How can a small helical protein hold on to a surface where charged side chains, which favor water, lie among nonpolar ones, which favor burial? That is the problem posed by this site on an AAA domain-containing protein from Veillonellaceae, and the candidate is a 65-residue minibinder. All structures and changes in binding described here are computed; none is measured.

Target sequence: MAVIVSTASGKGGVGKTLITASLGITLSRLGKKVLLIDGDMGLRNMDLILGLENDCFYNICDLAEGKCFLEDAVLPVTDHLDFLPASQKESWETVFPAAMDTVMDDIHRLYDFIFIDCPAGMGKGVETAFRLSDRVILLVAPSWSSRRNADRLLPLIGKGKIWKYVLNRFTAKEGSGLSFQEVYDTLDEESFGGVIPYSIMADRLGNRGEIAEFREKSAYGRALYDVLRCLLKDKDIPAARWLSSLRLSDRENEEETERENDRNKRTERAGLSWHSSSSAYKWRRRR

Starting binder: MPPFLTEEDRERLERRIRRKEKTLAALQEELENSDDDDDDARIIKFKINKVQFILQFLRKILARN

Backbone model:
Amino acid sequence: MAVIVSTASGKGGVGKTLITASLGITLSRLGKKVLLIDGDMGLRNMDLILGLENDCFYNICDLAEGKCFLEDAVLPVTDHLDFLPASQKESWETVFPAAMDTVMDDIHRLYDFIFIDCPAGMGKGVETAFRLSDRVILLVAPSWSSRRNADRLLPLIGKGKIWKYVLNRFTAKEGSGLSFQEVYDTLDEESFGGVIPYSIMADRLGNRGEIAEFREKSAYGRALYDVLRCLLKDKDIPAARWLSSLRLSDRENEEETERENDRNKRTERAGLSWHSSSSAYKWRRRR
Amino acid sequence: MPPFLTEEDRERLERRIRRKEKTLAALQEELENSDDDDDDARIIKFKINKVQFILQFLRKILARN
């Protein structure tokens, strides 16, 4: 029987879809059979960050209506990781609850973990996702607006359900957003599920449909693994380890910025070389 | 039992397969021209694998119907 995990935030722009996919990727790399379900029509669709936006032929509604076999609706992403696309129909919000109830009996026994990227808002879609879930992740970006919107979802989580705040897109260095310590100090220790650092690498991969290739030994990848340990195994990971992870990510982001600058210099030289390489001498020297 | 593909759906599926075949060819050419960095080549190889996987998936749907 699958362990079902919902990811919710109450508002867009917190990285929910990217984190949901990344958590599933992390478990799949450990050999677990994972299904990602896109329930969100937010700013960034899961098919886009997985690089599958033009590959979906059937979706969860088609499956629920008996228009296809399960294996036709579920797209393979990587080894052990499958993706079930959302409907793009205008009525998706109203049909999501029924579609999920219909397909759950089919998928529940086929996977070790099922991750639901929750629908936007506070309607029946989120309520259905929370009802079906064994675990709920409330994502919080480094702003009080994000914290407030996550808290508005708390009454929708059923009593006795396991849920955690997971902080996302935080840095160790001072920036425009809240520090880890500012938000951490407002949380009950039992409700804290970890912090995932801001990662230029992860954002770049997501923007290019390549999130499945994130480095597992990065600060991002290690933080995802630690979040899963807190959520699934109730591990007590000290705040100092989370802060150390943020410091490592700050360094990795500086290195990624340097790599981007080096690629930009090569592009500018090629552009300048193109203007200069209207001179025949340069082409002859290249292989 | 799921219904057979309509003619319109079959044509749509065939168009998607053709587009993916073009994408695969472009990626393979990009890999052949990639001399600069093992990291870039590695990413291109992963994209090729993904496109091949999706092509197999789409062709399976077409063949069943």

The first mutant is K50I+I61K, both in the binder's second helix. The starting design has no reliable pose, so neither old residue has assignable contacts. Predicted binding is weaker, and the pair is dropped. The mutant cannot be placed reliably either, leaving the loss unexplained.

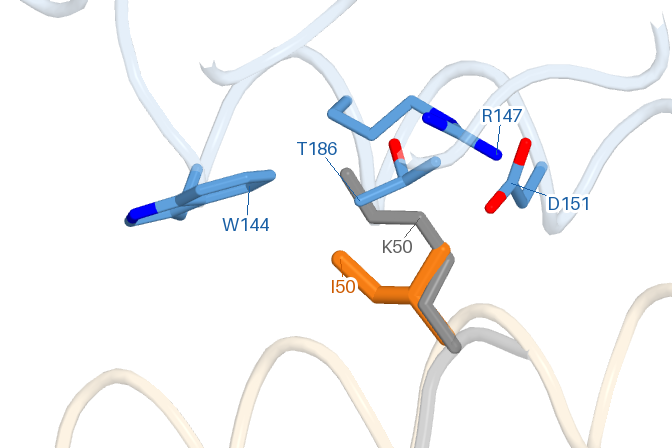
K50I near target W144, R147, D151 and T186, with the old binder laid onto the new pose; the old side chain is gray, the new one orange and target residues blue. In every panel, a dashed line is a polar contact in that particular model; the discussion ignores those that don't recur across predictions.

Next comes I61H+R64I, toward the end of the same helix, again with no known partners for the old residues. Computed binding goes down, so the starting design stays. No dependable pose emerges to suggest why.

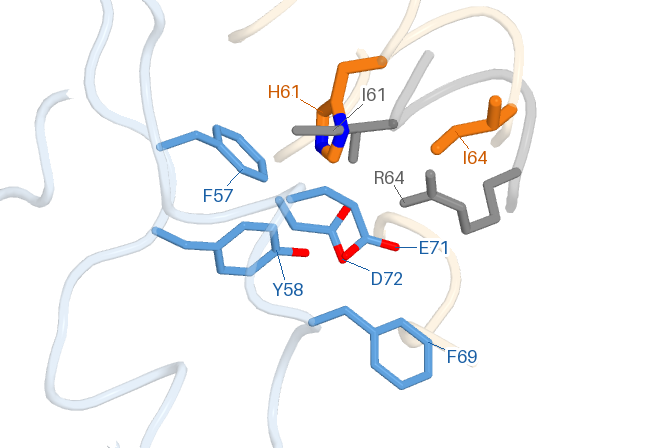
I61H+R64I with target F57, Y58, F69, E71 and D72.

D9S+F46V+R64Y changes one residue in the first helix and two in the second, all without defined contacts. This too gives weaker predicted binding and is set aside. Its placement remains uncertain, and no single replacement can be blamed.

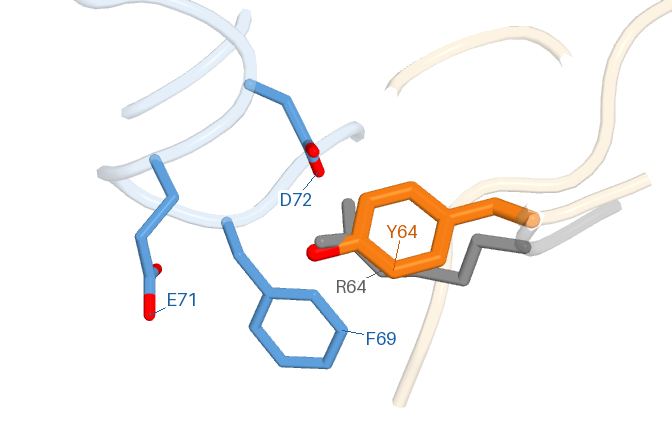
R64Y with target F69, E71 and D72.

F53R exchanges a second-helix phenylalanine, whose contacts are likewise unknown, for arginine. Predicted binding is stronger, making this the best design so far. A definite pose now appears, with binder R53 lying against target strand residues P76 and V77 and hydrogen-bonding to the V77 backbone. Arginine probably suits this spot because it offers both a carbon chain for packing and hydrogen-bond donors, which phenylalanine lacks.

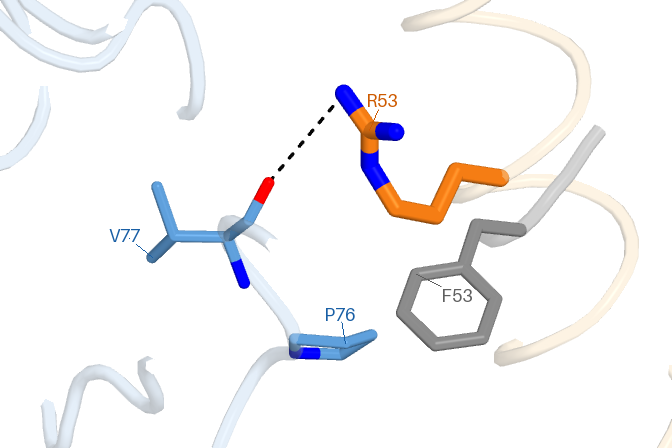
F53R with target P76 and V77.

On that background, R16I replaces a first-helix arginine that hydrogen-bonds to the backbone of target C56 and rests against target F57. Computed binding goes up, and I16 is kept. The isoleucine only grazes target N54 and F57, but the pose shifts and binder K20 comes against target D55. The gain may owe more to this repositioning than to the isoleucine's own contacts.

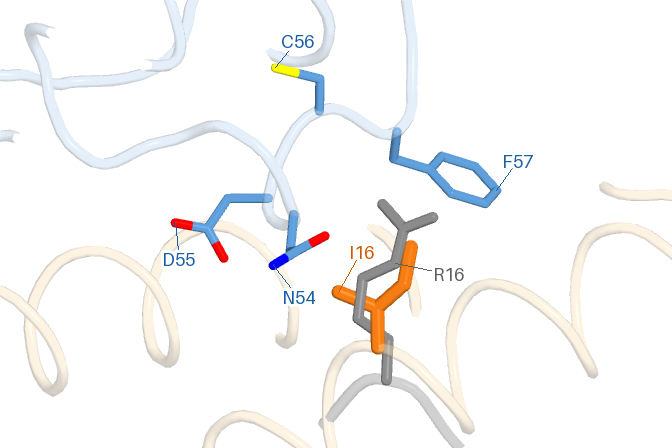
R16I with target N54, D55, C56 and F57.

P3T+R19M+R53F alters three contacting residues: binder P3, in a loop, touches target K67; first-helix R19 touches target N54; and R53 meets target P76 and the V77 backbone. The result is weaker predicted binding, and none of the three is retained. The pose becomes uncertain again. Undoing the helpful arginine at 53 is a plausible cause, though the other replacements may contribute.

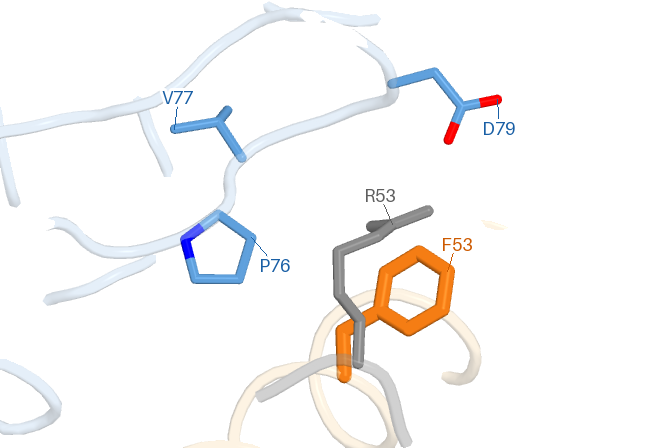
R53F with target P76, V77 and D79.

I61D puts aspartate where a second-helix isoleucine sits against target Y58 and D72. Computed binding falls sharply, so I61 stays. The mutant has no trustworthy pose. A likely reason is that aspartate removes nonpolar surface from beside the tyrosine ring while bringing a negative charge close to target D72.

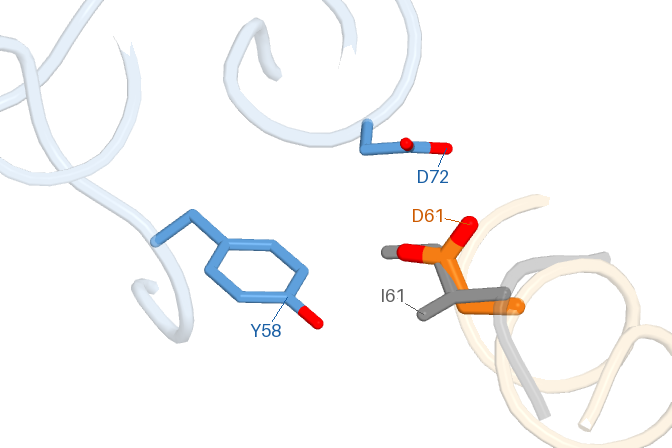
I61D with target Y58 and D72.

In the first helix, R12W replaces an arginine that leans on target F57. Predicted binding is far weaker, and the mutant is discarded. The binder can no longer be placed with confidence. Pairing two aromatic rings may look attractive, but the broad, rigid indole perhaps cannot fit where a flexible chain does.

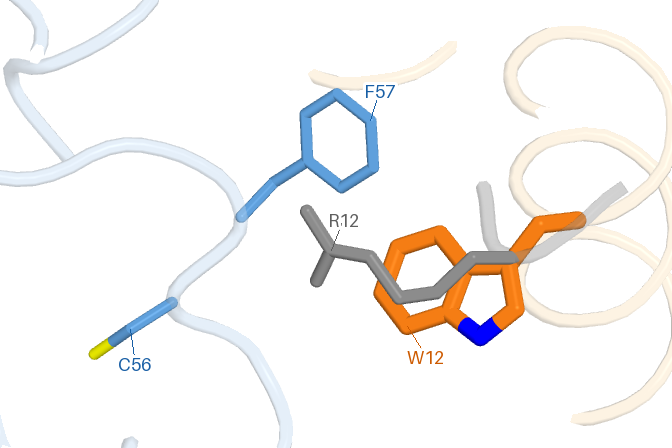
R12W with target C56 and F57.

I61Y+R64I changes both the isoleucine beside target Y58 and D72 and the arginine a helical turn later, which touches target F69 and forms a salt bridge with D72. Computed binding drops steeply, leaving the best design so far unchanged. No clear pose survives. Isoleucine cannot make the salt bridge, and tyrosine may crowd position 61, but these effects are not separated.

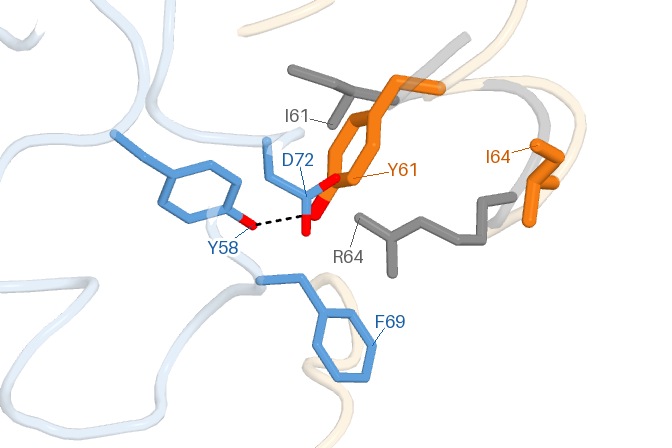
I61Y+R64I with target Y58, F69 and D72.

D9Q+F57Q involves both helices. Binder D9 brushes target F57, while the binder's own F57 lies against target D72, V74, L75 and P76. Predicted binding is stronger, and both replacements carry forward. Binder Q9 still makes only light contact, whereas Q57 hydrogen-bonds to the backbone of target E71 and V74. Elsewhere, binder R12 gains a hydrogen bond to the backbone of target C56, binder K50 loses one to target G209, and binder I54 leaves target L52. An amide that satisfies exposed backbone groups plausibly explains the gain, although F57Q is not tested alone.

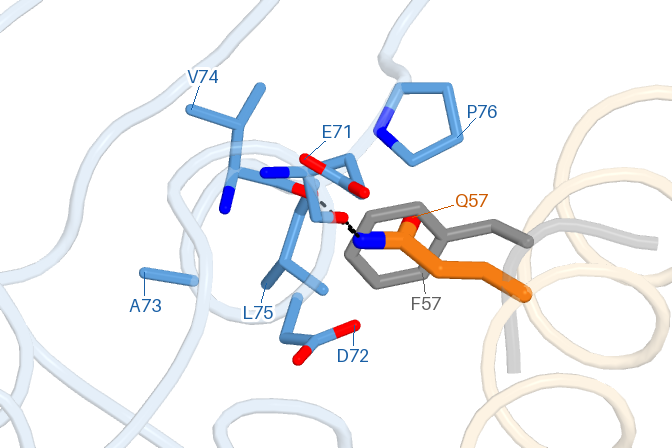
F57Q with target E71, D72, A73, V74, L75 and P76.

D36P+L58K replaces a loop aspartate with no lasting target contact and a second-helix leucine that only skims target F57. Computed binding rises, and this becomes the best design so far. Binder P36 also lacks a steady partner, but K58 hydrogen-bonds to the backbone of target D55, and binder R64 adds a salt bridge to target E71. Lysine's reach and charged tip may suit this acidic loop; proline could also help by stiffening the binder's loop.

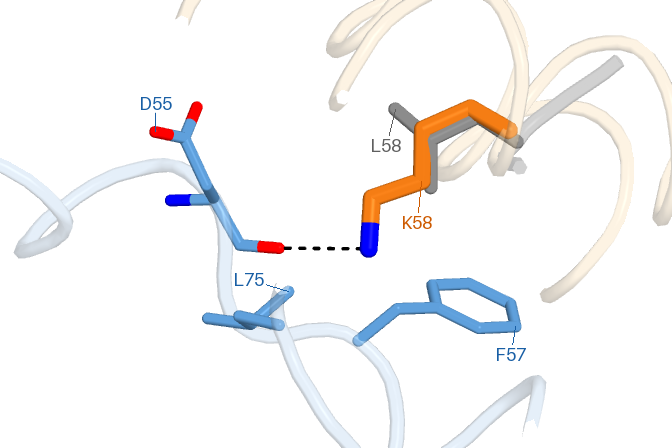
L58K with target D55, F57 and L75.

Near the binder's N terminus, P2Q replaces a loop proline nestled against target K67, C68 and F69. Predicted binding weakens, so the proline remains. Glutamine keeps only the F69 contact, and binder I43 loses touch with target E210. The compact proline ring probably fits this target loop better than a flexible polar chain.

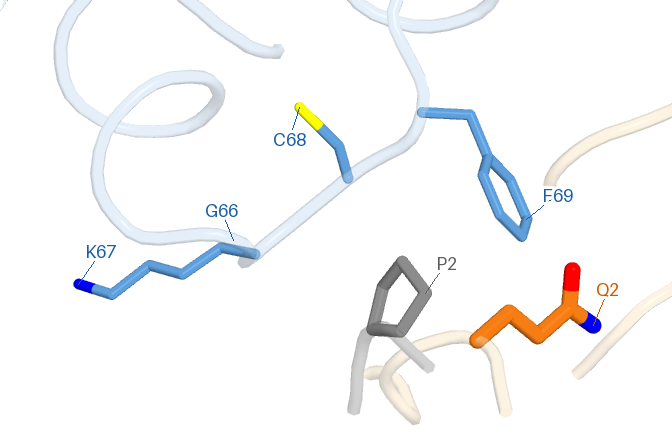
P2Q with target G66, K67, C68 and F69.

R64Y, now on its own, replaces the arginine that touches target F69 and forms salt bridges with target E71 and D72. Computed binding goes down, and R64 is retained. The tyrosine finds no steady contact, suggesting that positive charge near these carboxylates matters more than an aromatic partner for F69.

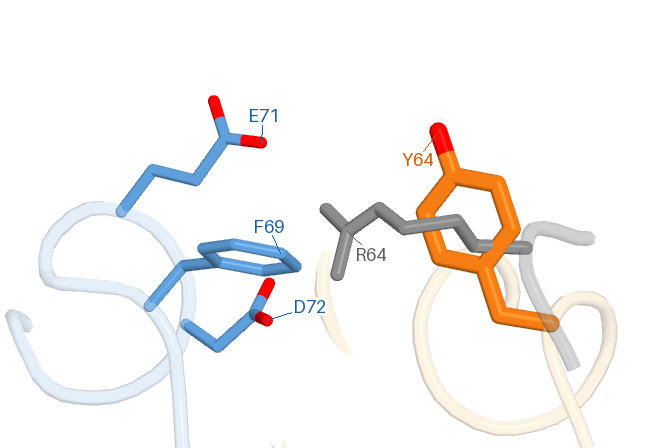
R64Y beside target F69, E71 and D72.

R12E+R42L+K50I replaces three basic residues. Binder R12 lies on target F57 and hydrogen-bonds to the backbone of target C56 and F57. In the second helix, R42 forms a salt bridge with target E213, while K50 touches target L52 and hydrogen-bonds to the backbone of target L50. Predicted binding is stronger, and all three are kept.

Binder E12 still rests on target F57, L42 has no steady contact, and I50 settles against target P76 and T78. Binder K47 now forms a salt bridge with target E213, and binder N49 and R53 gain hydrogen bonds to target D79 and the T78 backbone, respectively. Some packing against target E210 and E213 is lost. Closer engagement of the target strand may outweigh the losses, but no replacement earns the credit alone. K50I also appears in the rejected first mutant, so its companions or the surrounding design seem to matter.

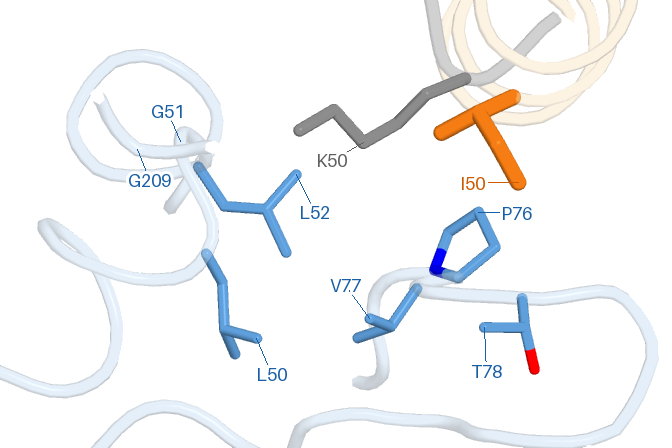
K50I with target L50, L52, P76, V77, T78 and G209.

This mutant is the best design overall, with far stronger predicted binding than the start and a confidently modelled interface. It carries D9Q+R12E+R16I+D36P+R42L+K50I+F53R+F57Q+L58K.

Final binder: MPPFLTEEQREELERIIRRKEKTLAALQEELENSDPDDDDALIIKFKINIVQRILQQKRKILARN

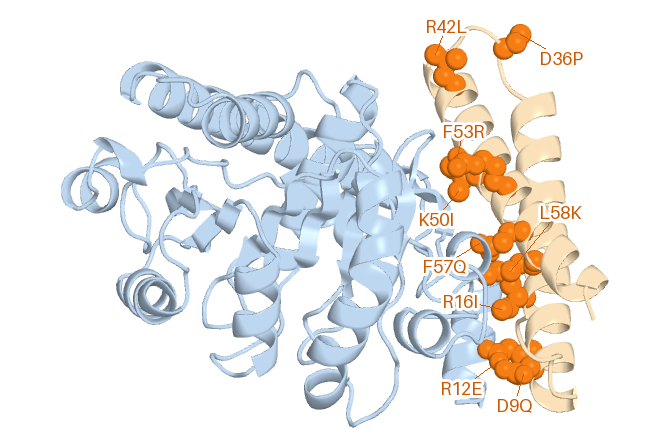
The final complex, with the target pale blue, the binder pale orange and side chains that differ from the start as orange spheres.

The predictions favor a binder that covers this target's nonpolar patches and offers hydrogen bonds and positive charge around them. Binder L5, Q9, E12, L13 and I16 gather around target F57, binder I50 and I54 cover target P76, and binder I61 meets target Y58. Single replacements support proline at binder position 2, isoleucine at 16 and 61, arginine at 53 for the target strand, and arginine at 64 for target D72. Glutamine at 57 and lysine at 58, which bond to target backbone, are favored only as parts of combined changes, as is isoleucine at 50. Binder K20 and K47 supply further modelled salt bridges, yet positive charge is not needed everywhere, as positions 12, 42 and 50 show. The predictions argue most strongly against tryptophan at 12 and aspartate at 61, and they disfavor every tested mutant that gives up P2, R53, I61 or R64.